Binder design review for Asgard Rpo4

The target is DNA-directed RNA polymerase subunit Rpo4 from the Asgard group.

Target sequence: MPKEIISEEEVTLPQVKKLLAQRSKEGELSFQQSITLEHASTFSRLAPAASTKLVDRLLKKYEVSRAQAVQIVNIAPTTVEELKSILDARSANLTDEQMIEIVDLVIKSRS

Starting binder sequence: SPPSSAELRREFERLLRRRGLGFLLDERDEYDDEEFNREFDRAYALFERAARVIGPERALRVFFAKMANYLKRSR

Backbone model:
Amino acid sequence: MPKEIISEEEVTLPQVKKLLAQRSKEGELSFQQSITLEHASTFSRLAPAASTKLVDRLLKKYEVSRAQAVQIVNIAPTTVEELKSILDARSANLTDEQMIEIVDLVIKSRS
Amino acid sequence: SPPSSAELRREFERLLRRRGLGFLLDERDEYDDEEFNREFDRAYALFERAARVIGPERALRVFFAKMANYLKRSR
């Protein structure tokens, strides 16, 4: 049976923090969720608004899954080699030119 | 010379414990939860691939980002 779509959707680390912070108001975070909330901002590389905008842009412009777009944003690769290390380029439908474009978008989103 | 898989695993485990995330290692070793084990192993595979390019300290983000998306929905 499928799980709830919203709870299984891949989201950026700032969004993970937002979701867990909202749950903690109800006093029901597990130990694992509590530790995840604590570390989500430590591992984030982009501001929350920039993260959301970049995921949306990647999904609109490139043939990437949401899971792939979220990983690109969470890791914030700054070279094509780094981008390839977090994607399986064989299974992603991206050209070398598109990978260069994505890296440029990530770099600009960090400023 | 590039690190062996065993050297990367030791560094990964050291980094996780330093960050207060060692419970994930304990649960992987002692917990017979097929979904948790599958997601942990997937996240580790992503870590290892990235660590060979960007180093284990920065690659820990890859592991955590994947695990966090799984852990956010667990009870």

All structures and effects on binding here are computational judgments from a model's assessment of the interface, and none is measured.

The first mutant applies A50H, V62A and K72A to the starting binder, and computed binding goes up. In binder helix 3, Ala50 only grazes the target, whereas His50 lies against target Ile75, Glu82 and Ile86 and hydrogen bonds to Ser85. In helix 4, Ala62 keeps the valine's contact with target Ile75. Ala72 gives up the lysine's hydrogen bonds to the backbone of target Ser7 and Glu9 but still meets Val16 and Leu20. Better filling at position 50 is a plausible cause, though no edit is isolated. This mutant becomes the reference, the design on which further edits are made and judged.

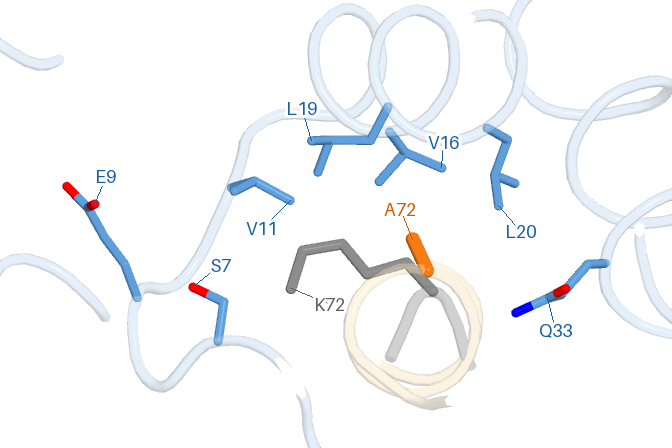
K72A is shown with target Ser7, Glu9, Val16 and Leu20, with the old side chain gray, the new one orange and target residues blue. Throughout, dashed lines are the polar contacts of just the one model drawn; the description keeps to bonds found in a majority of the models.

With F23H and R75Q, predicted binding is weaker. Binder Phe23, in helix 2, covers target Phe31, Gln32 and Ile35, while the smaller, more polar histidine retains only Phe31. At the binder's tip, Gln75 lacks the backbone hydrogen bond that Arg75 makes to target Glu4. Either loss could matter, and neither edit is kept.

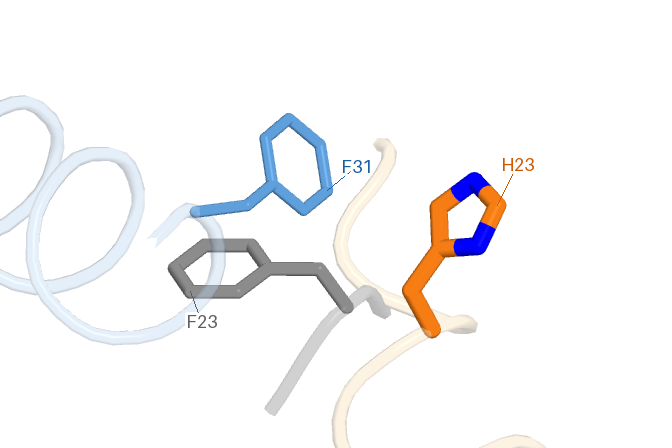
F23H is shown beside target Phe31, with the old binder laid onto the new pose.

The pair A62V and A68T is far inferior to the reference by the score. The binder cannot be placed reliably, so there are no new contacts to interpret. Binder Ala68, in helix 4, sits just within reach of target Leu13, Val16 and Thr36, and a branched threonine may crowd that space, although the restored valine could contribute.

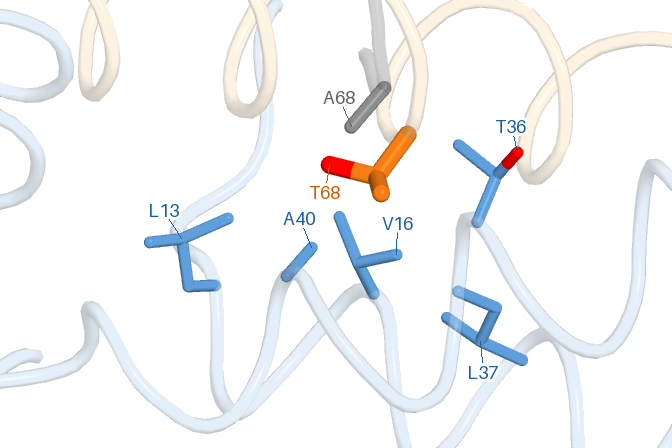
A68T is shown with target Leu13, Val16, Thr36, Leu37 and Ala40.

L21Y leaves computed binding about the same. In binder helix 2, tyrosine preserves the leucine's contacts with target His39 and Phe43 and adds Ile35. However, binder Arg19 loses its hold on target His39 and Phe43, so gains and losses may cancel. The reference keeps Leu21.

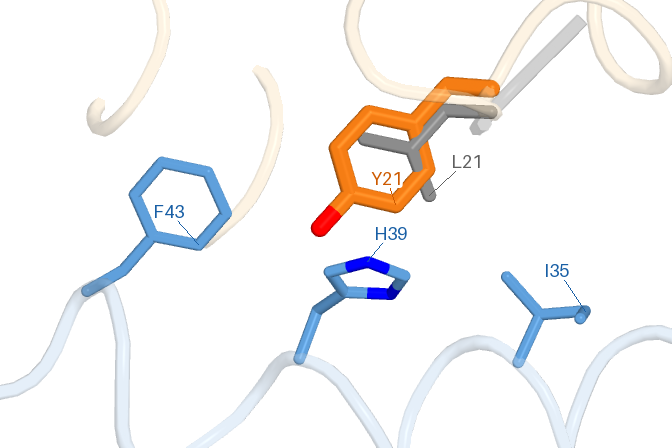
L21Y is shown with target Ile35, His39 and Phe43.

L71K is expected to hurt binding. Both side chains at this helix 4 position rest on target Gln32, and lysine adds a hydrogen bond to it. Elsewhere, binder Phe23 leaves target Phe31 and binder Arg73 leaves target Glu9. The added hydrogen bond apparently does not repay those losses.

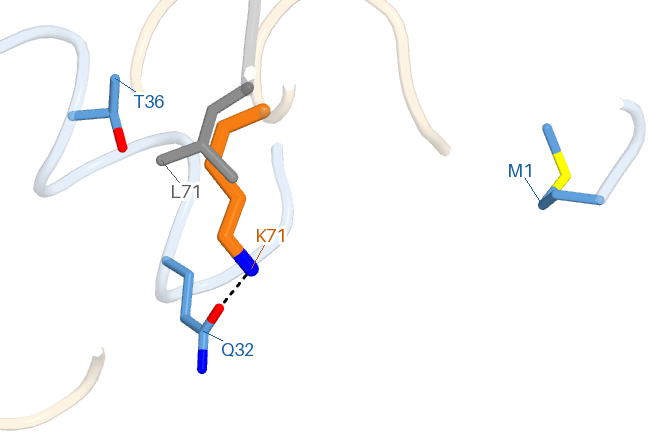
L71K is shown with target Met1, Gln32 and Thr36.

Computed binding goes down with R49E. Binder Arg49, in helix 3, hydrogen bonds to the backbone of target Ser85 and Ile86, while glutamate finds no lasting partner. It cannot donate hydrogen bonds to backbone carbonyls, and its negative charge probably suits the area around target Asp88 poorly.

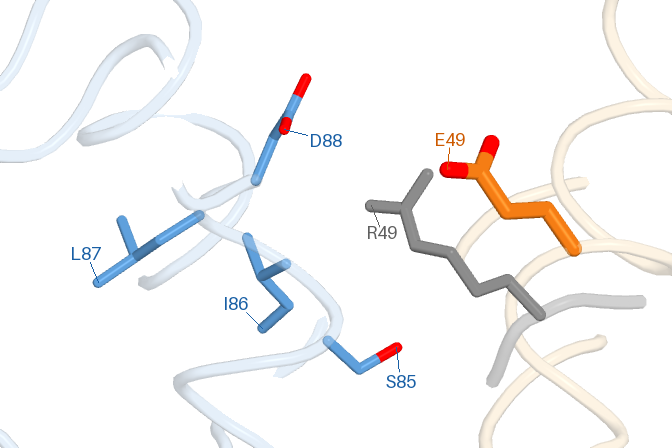
R49E is shown with target Ser85, Ile86, Leu87 and Asp88.

I54M makes predicted binding much stronger. Binder Ile54, in helix 3, contacts target Glu82, and methionine keeps that contact while extending to Ile75. Binder Arg58 also gains hydrogen bonds to target Thr78 and the backbone of Ala76. The longer, unbranched side chain seems to reach hydrophobic surface that isoleucine misses, perhaps helping its neighbor settle. This mutant becomes the reference.

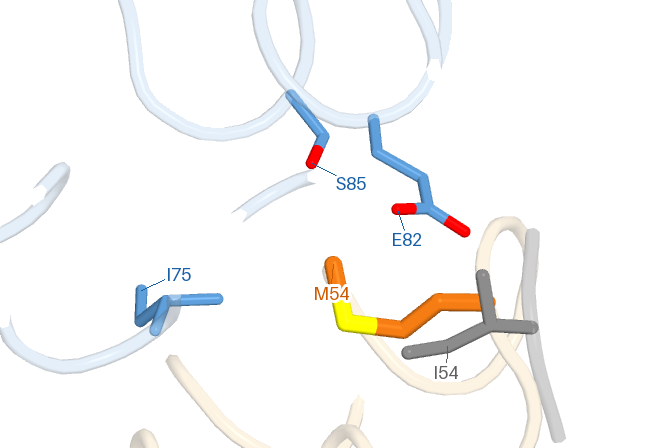
I54M is shown with target Ile75, Glu82 and Ser85.

The mutant carrying E35D, Y44E and A62V is inferior by the score. Binder positions 35 and 44, in helix 3, have no persistent target contact before or after. Val62 meets target Ile75 as alanine does, but binder His50 loses that residue. Valine may crowd the patch, or removing Tyr44 may unsettle the binder's own fold.

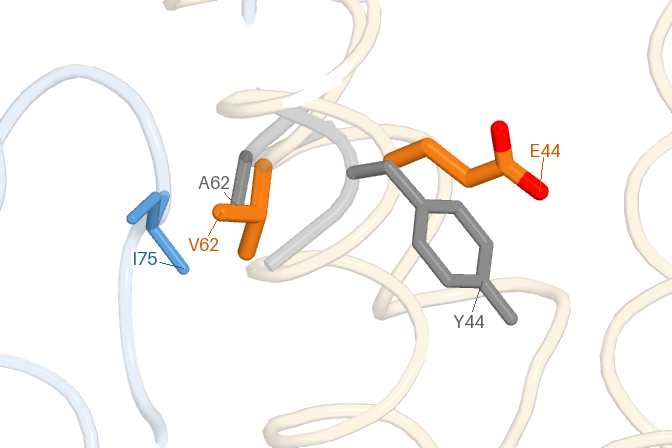
A62V and Y44E are shown with target Ile75.

Combining L21F and R73I sends computed binding sharply down. Binder Phe21 picks up target Ile35 but drops Phe43, and binder Arg19 separates from target His39 and Phe43. At the end of helix 4, Ile73 trades the arginine's hydrogen bond to the backbone of target Glu8 for contacts with Ile6 and Ser7. Since tyrosine is tolerated at position 21, ring size alone is an unlikely explanation.

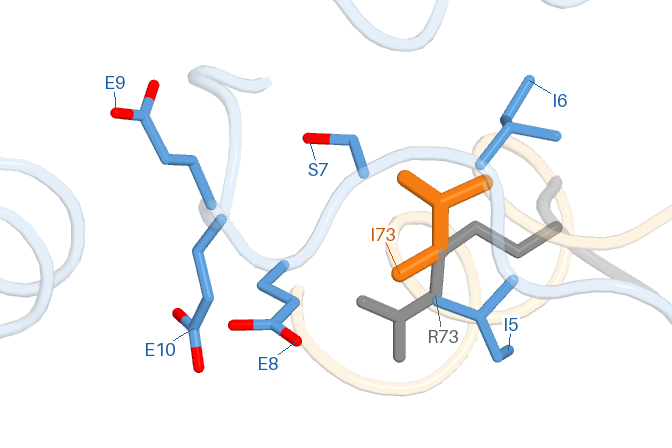
R73I is shown with the target stretch from Ile5 to Glu10.

E35D together with L71H is expected to help binding. Binder residue 35 still makes no lasting target contact, and His71 repeats the leucine's contact with target Gln32 and backbone hydrogen bond to Gln33. The visible gain lies elsewhere, in a salt bridge from binder Arg49 to target Asp88, so local contacts do not explain the result. Both edits enter the reference.

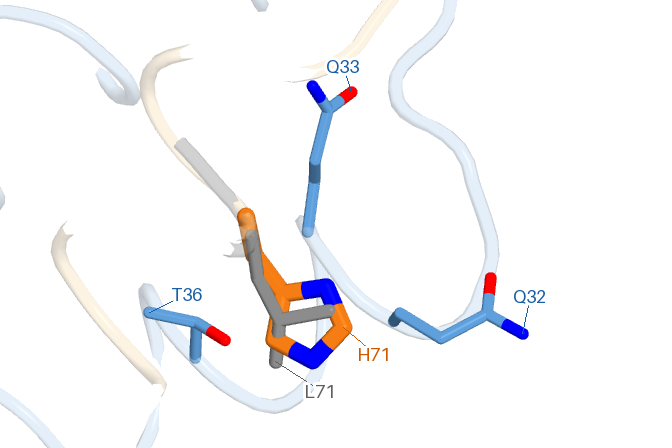
L71H is shown with target Gln32, Gln33 and Thr36.

With E27N, R49M and A68F, predicted binding is much weaker. Binder Asn27, in helix 2, loses the glutamate's hydrogen bond to target Gln32, and Met49 loses the arginine's polar links to target Ser85 and Asp88. Binder Phe68 moves onto target Leu13, Thr36, His39, Ala40 and Phe43, the very surface binder Phe64 occupies. The rings may compete, but the lost polar contacts could matter as much.

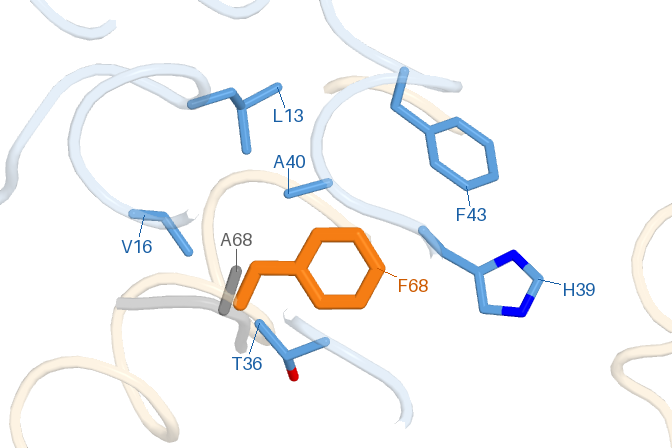
A68F is shown with target Leu13, Val16, Thr36, His39, Ala40 and Phe43.

G20Y is far inferior by the score. Gly20, in the loop between binder helices 1 and 2, brushes target Ile35 and His39. Tyrosine makes no stable contact, and flanking binder residues Arg19 and Leu21 both lose target His39. The turn probably needs a backbone shape that glycine adopts more easily.

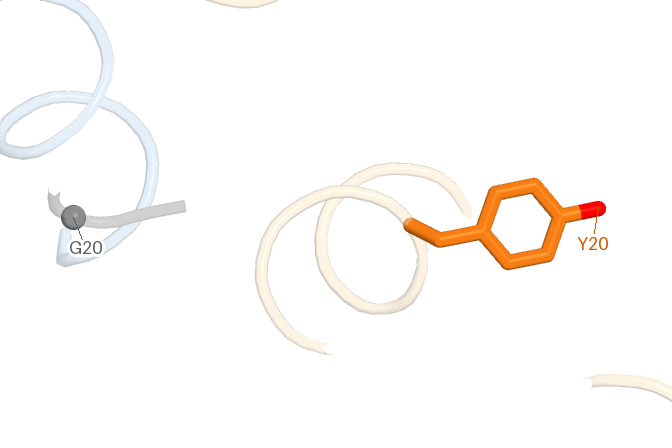
G20Y is shown with the old binder laid onto the new pose and no target residue near enough to draw.

F64Q lowers computed binding greatly. From helix 4, binder Phe64 spans target Leu13, Thr36, His39, Ala40 and Phe43, whereas glutamine reaches only Phe43. Binder Arg19 and Leu21 lose packing too. A flexible polar amide appears unable to replace a broad ring in this largely nonpolar pocket.

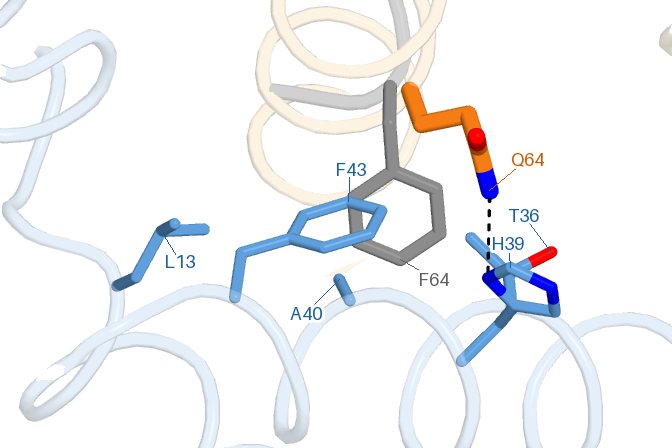
F64Q is shown with target Leu13, Thr36, His39, Ala40 and Phe43.

The combination of L21V, A72K and R73G is expected to hurt binding severely. The shorter binder Val21 only skims target Ile35 and His39 and misses Phe43. Binder Lys72 regains target Glu9, Val11, Val16 and Leu19, while Gly73 swaps side-chain contact with target Glu8 for a backbone hydrogen bond to Ile6. Lost packing, a charge near nonpolar residues and a loosened helix end are all possible causes.

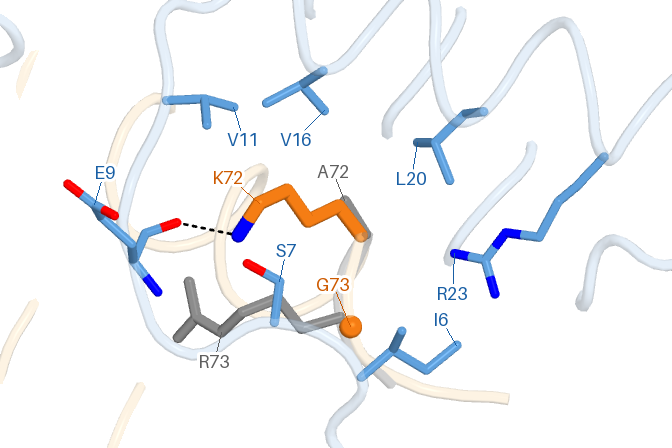
A72K and R73G are shown with target Ile6, Glu9, Val11, Val16 and Arg23.

For E27A, A62V and H71L, predicted binding is far weaker. Binder Ala27 cannot make the glutamate's hydrogen bond to target Gln32, while Val62 and Leu71 keep their predecessors' partners. Hydrogen bonds from binder Arg49 to target Ser85 and from binder Arg58 to target Thr78 also disappear, so the damage may be spread across the interface.

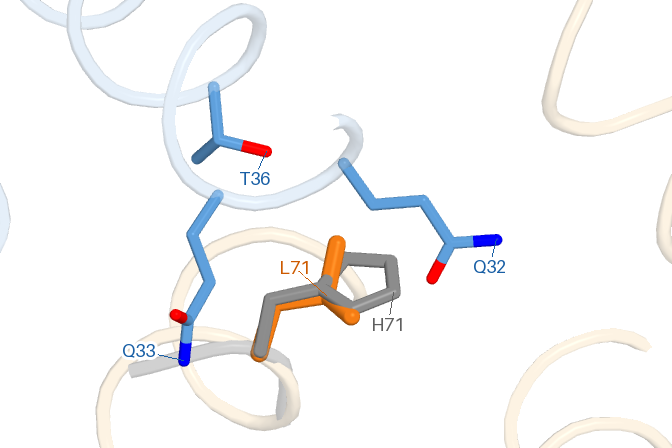
H71L is shown with target Gln32, Gln33 and Thr36.

R19N paired with H71L takes computed binding down. Binder Asn19, in helix 1, holds target His39 and Phe43 as arginine does, and Leu71 keeps target Gln32 and Gln33, so the edited sites offer no explanation. The salt bridge from binder Arg49 to target Asp88 is lost, which may contribute. The reference stands.

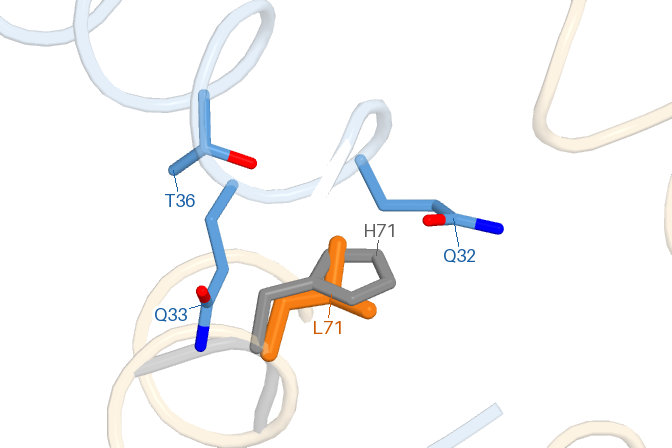
H71L appears alongside target Gln32, Gln33 and Thr36.

The mutant with F23W, A65L and A68G is greatly inferior by the score. Binder Trp23 keeps target Phe31 and Ile35 but loses Gln32. In helix 4, Leu65 adds target Thr12, Val70 and Gln71 to the alanine's partners, Leu13 and Asn74, while binder Gly68 remains in only marginal contact. The extra bulk may displace the helix and glycine may destabilize it, but the effects cannot be separated.

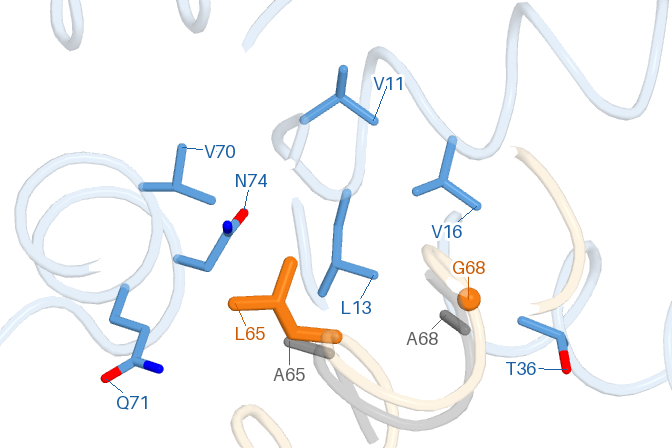
A65L and A68G are shown with target Leu13, Val16, Thr36, Val70, Gln71 and Asn74.

The best design overall carries E35D, A50H, I54M, V62A, L71H and K72A. Its predicted binding is much stronger than that of the start, and its interface is modelled with confidence.

Final binder sequence: SPPSSAELRREFERLLRRRGLGFLLDERDEYDDEDFNREFDRAYALFERHARVMGPERALRAFFAKMANYHARSR

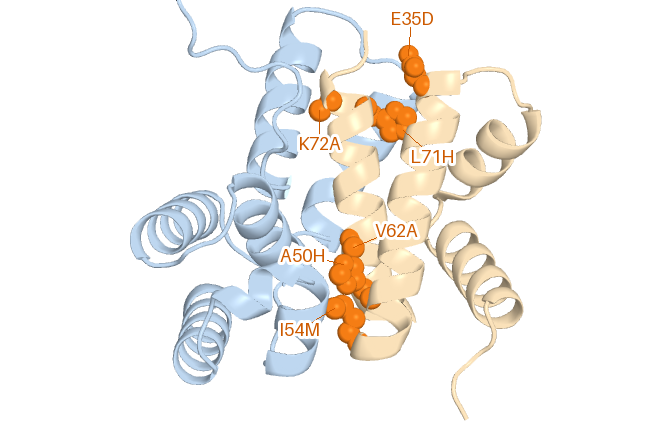
The whole final complex is shown with the target pale blue, the binder pale orange and the side chains that differ from the start as orange spheres.

The predictions favor a binder that covers two hydrophobic areas of Rpo4. The first, around target Leu13, Thr36, His39, Ala40 and Phe43, takes the ring of binder Phe64, supported by leucine or tyrosine at 21 and a glycine turn at 20, with Phe23 covering nearby target Phe31 and Ile35. The second, around target Ile75, favors a long, flexible methionine at binder position 54. At its acidic edge, binder Arg49 and Arg58 supply salt bridges and hydrogen bonds to the target backbone. Binder Phe23, Glu27, His50, His71 and the alanines at 62, 65, 68 and 72 also belong to the favored pattern, although they are tested only in combinations.

The clearest things the predictions disfavor in the binder are a polar replacement for Phe64, bulk at 20, an acid at 49 and lysine at 71. Every mutant that restores Val62 or replaces Ala68 also fares worse, always alongside other edits. Added contacts alone are a poor guide on this target, since larger side chains along helix 4 repeatedly gain partners in designs whose computed binding falls.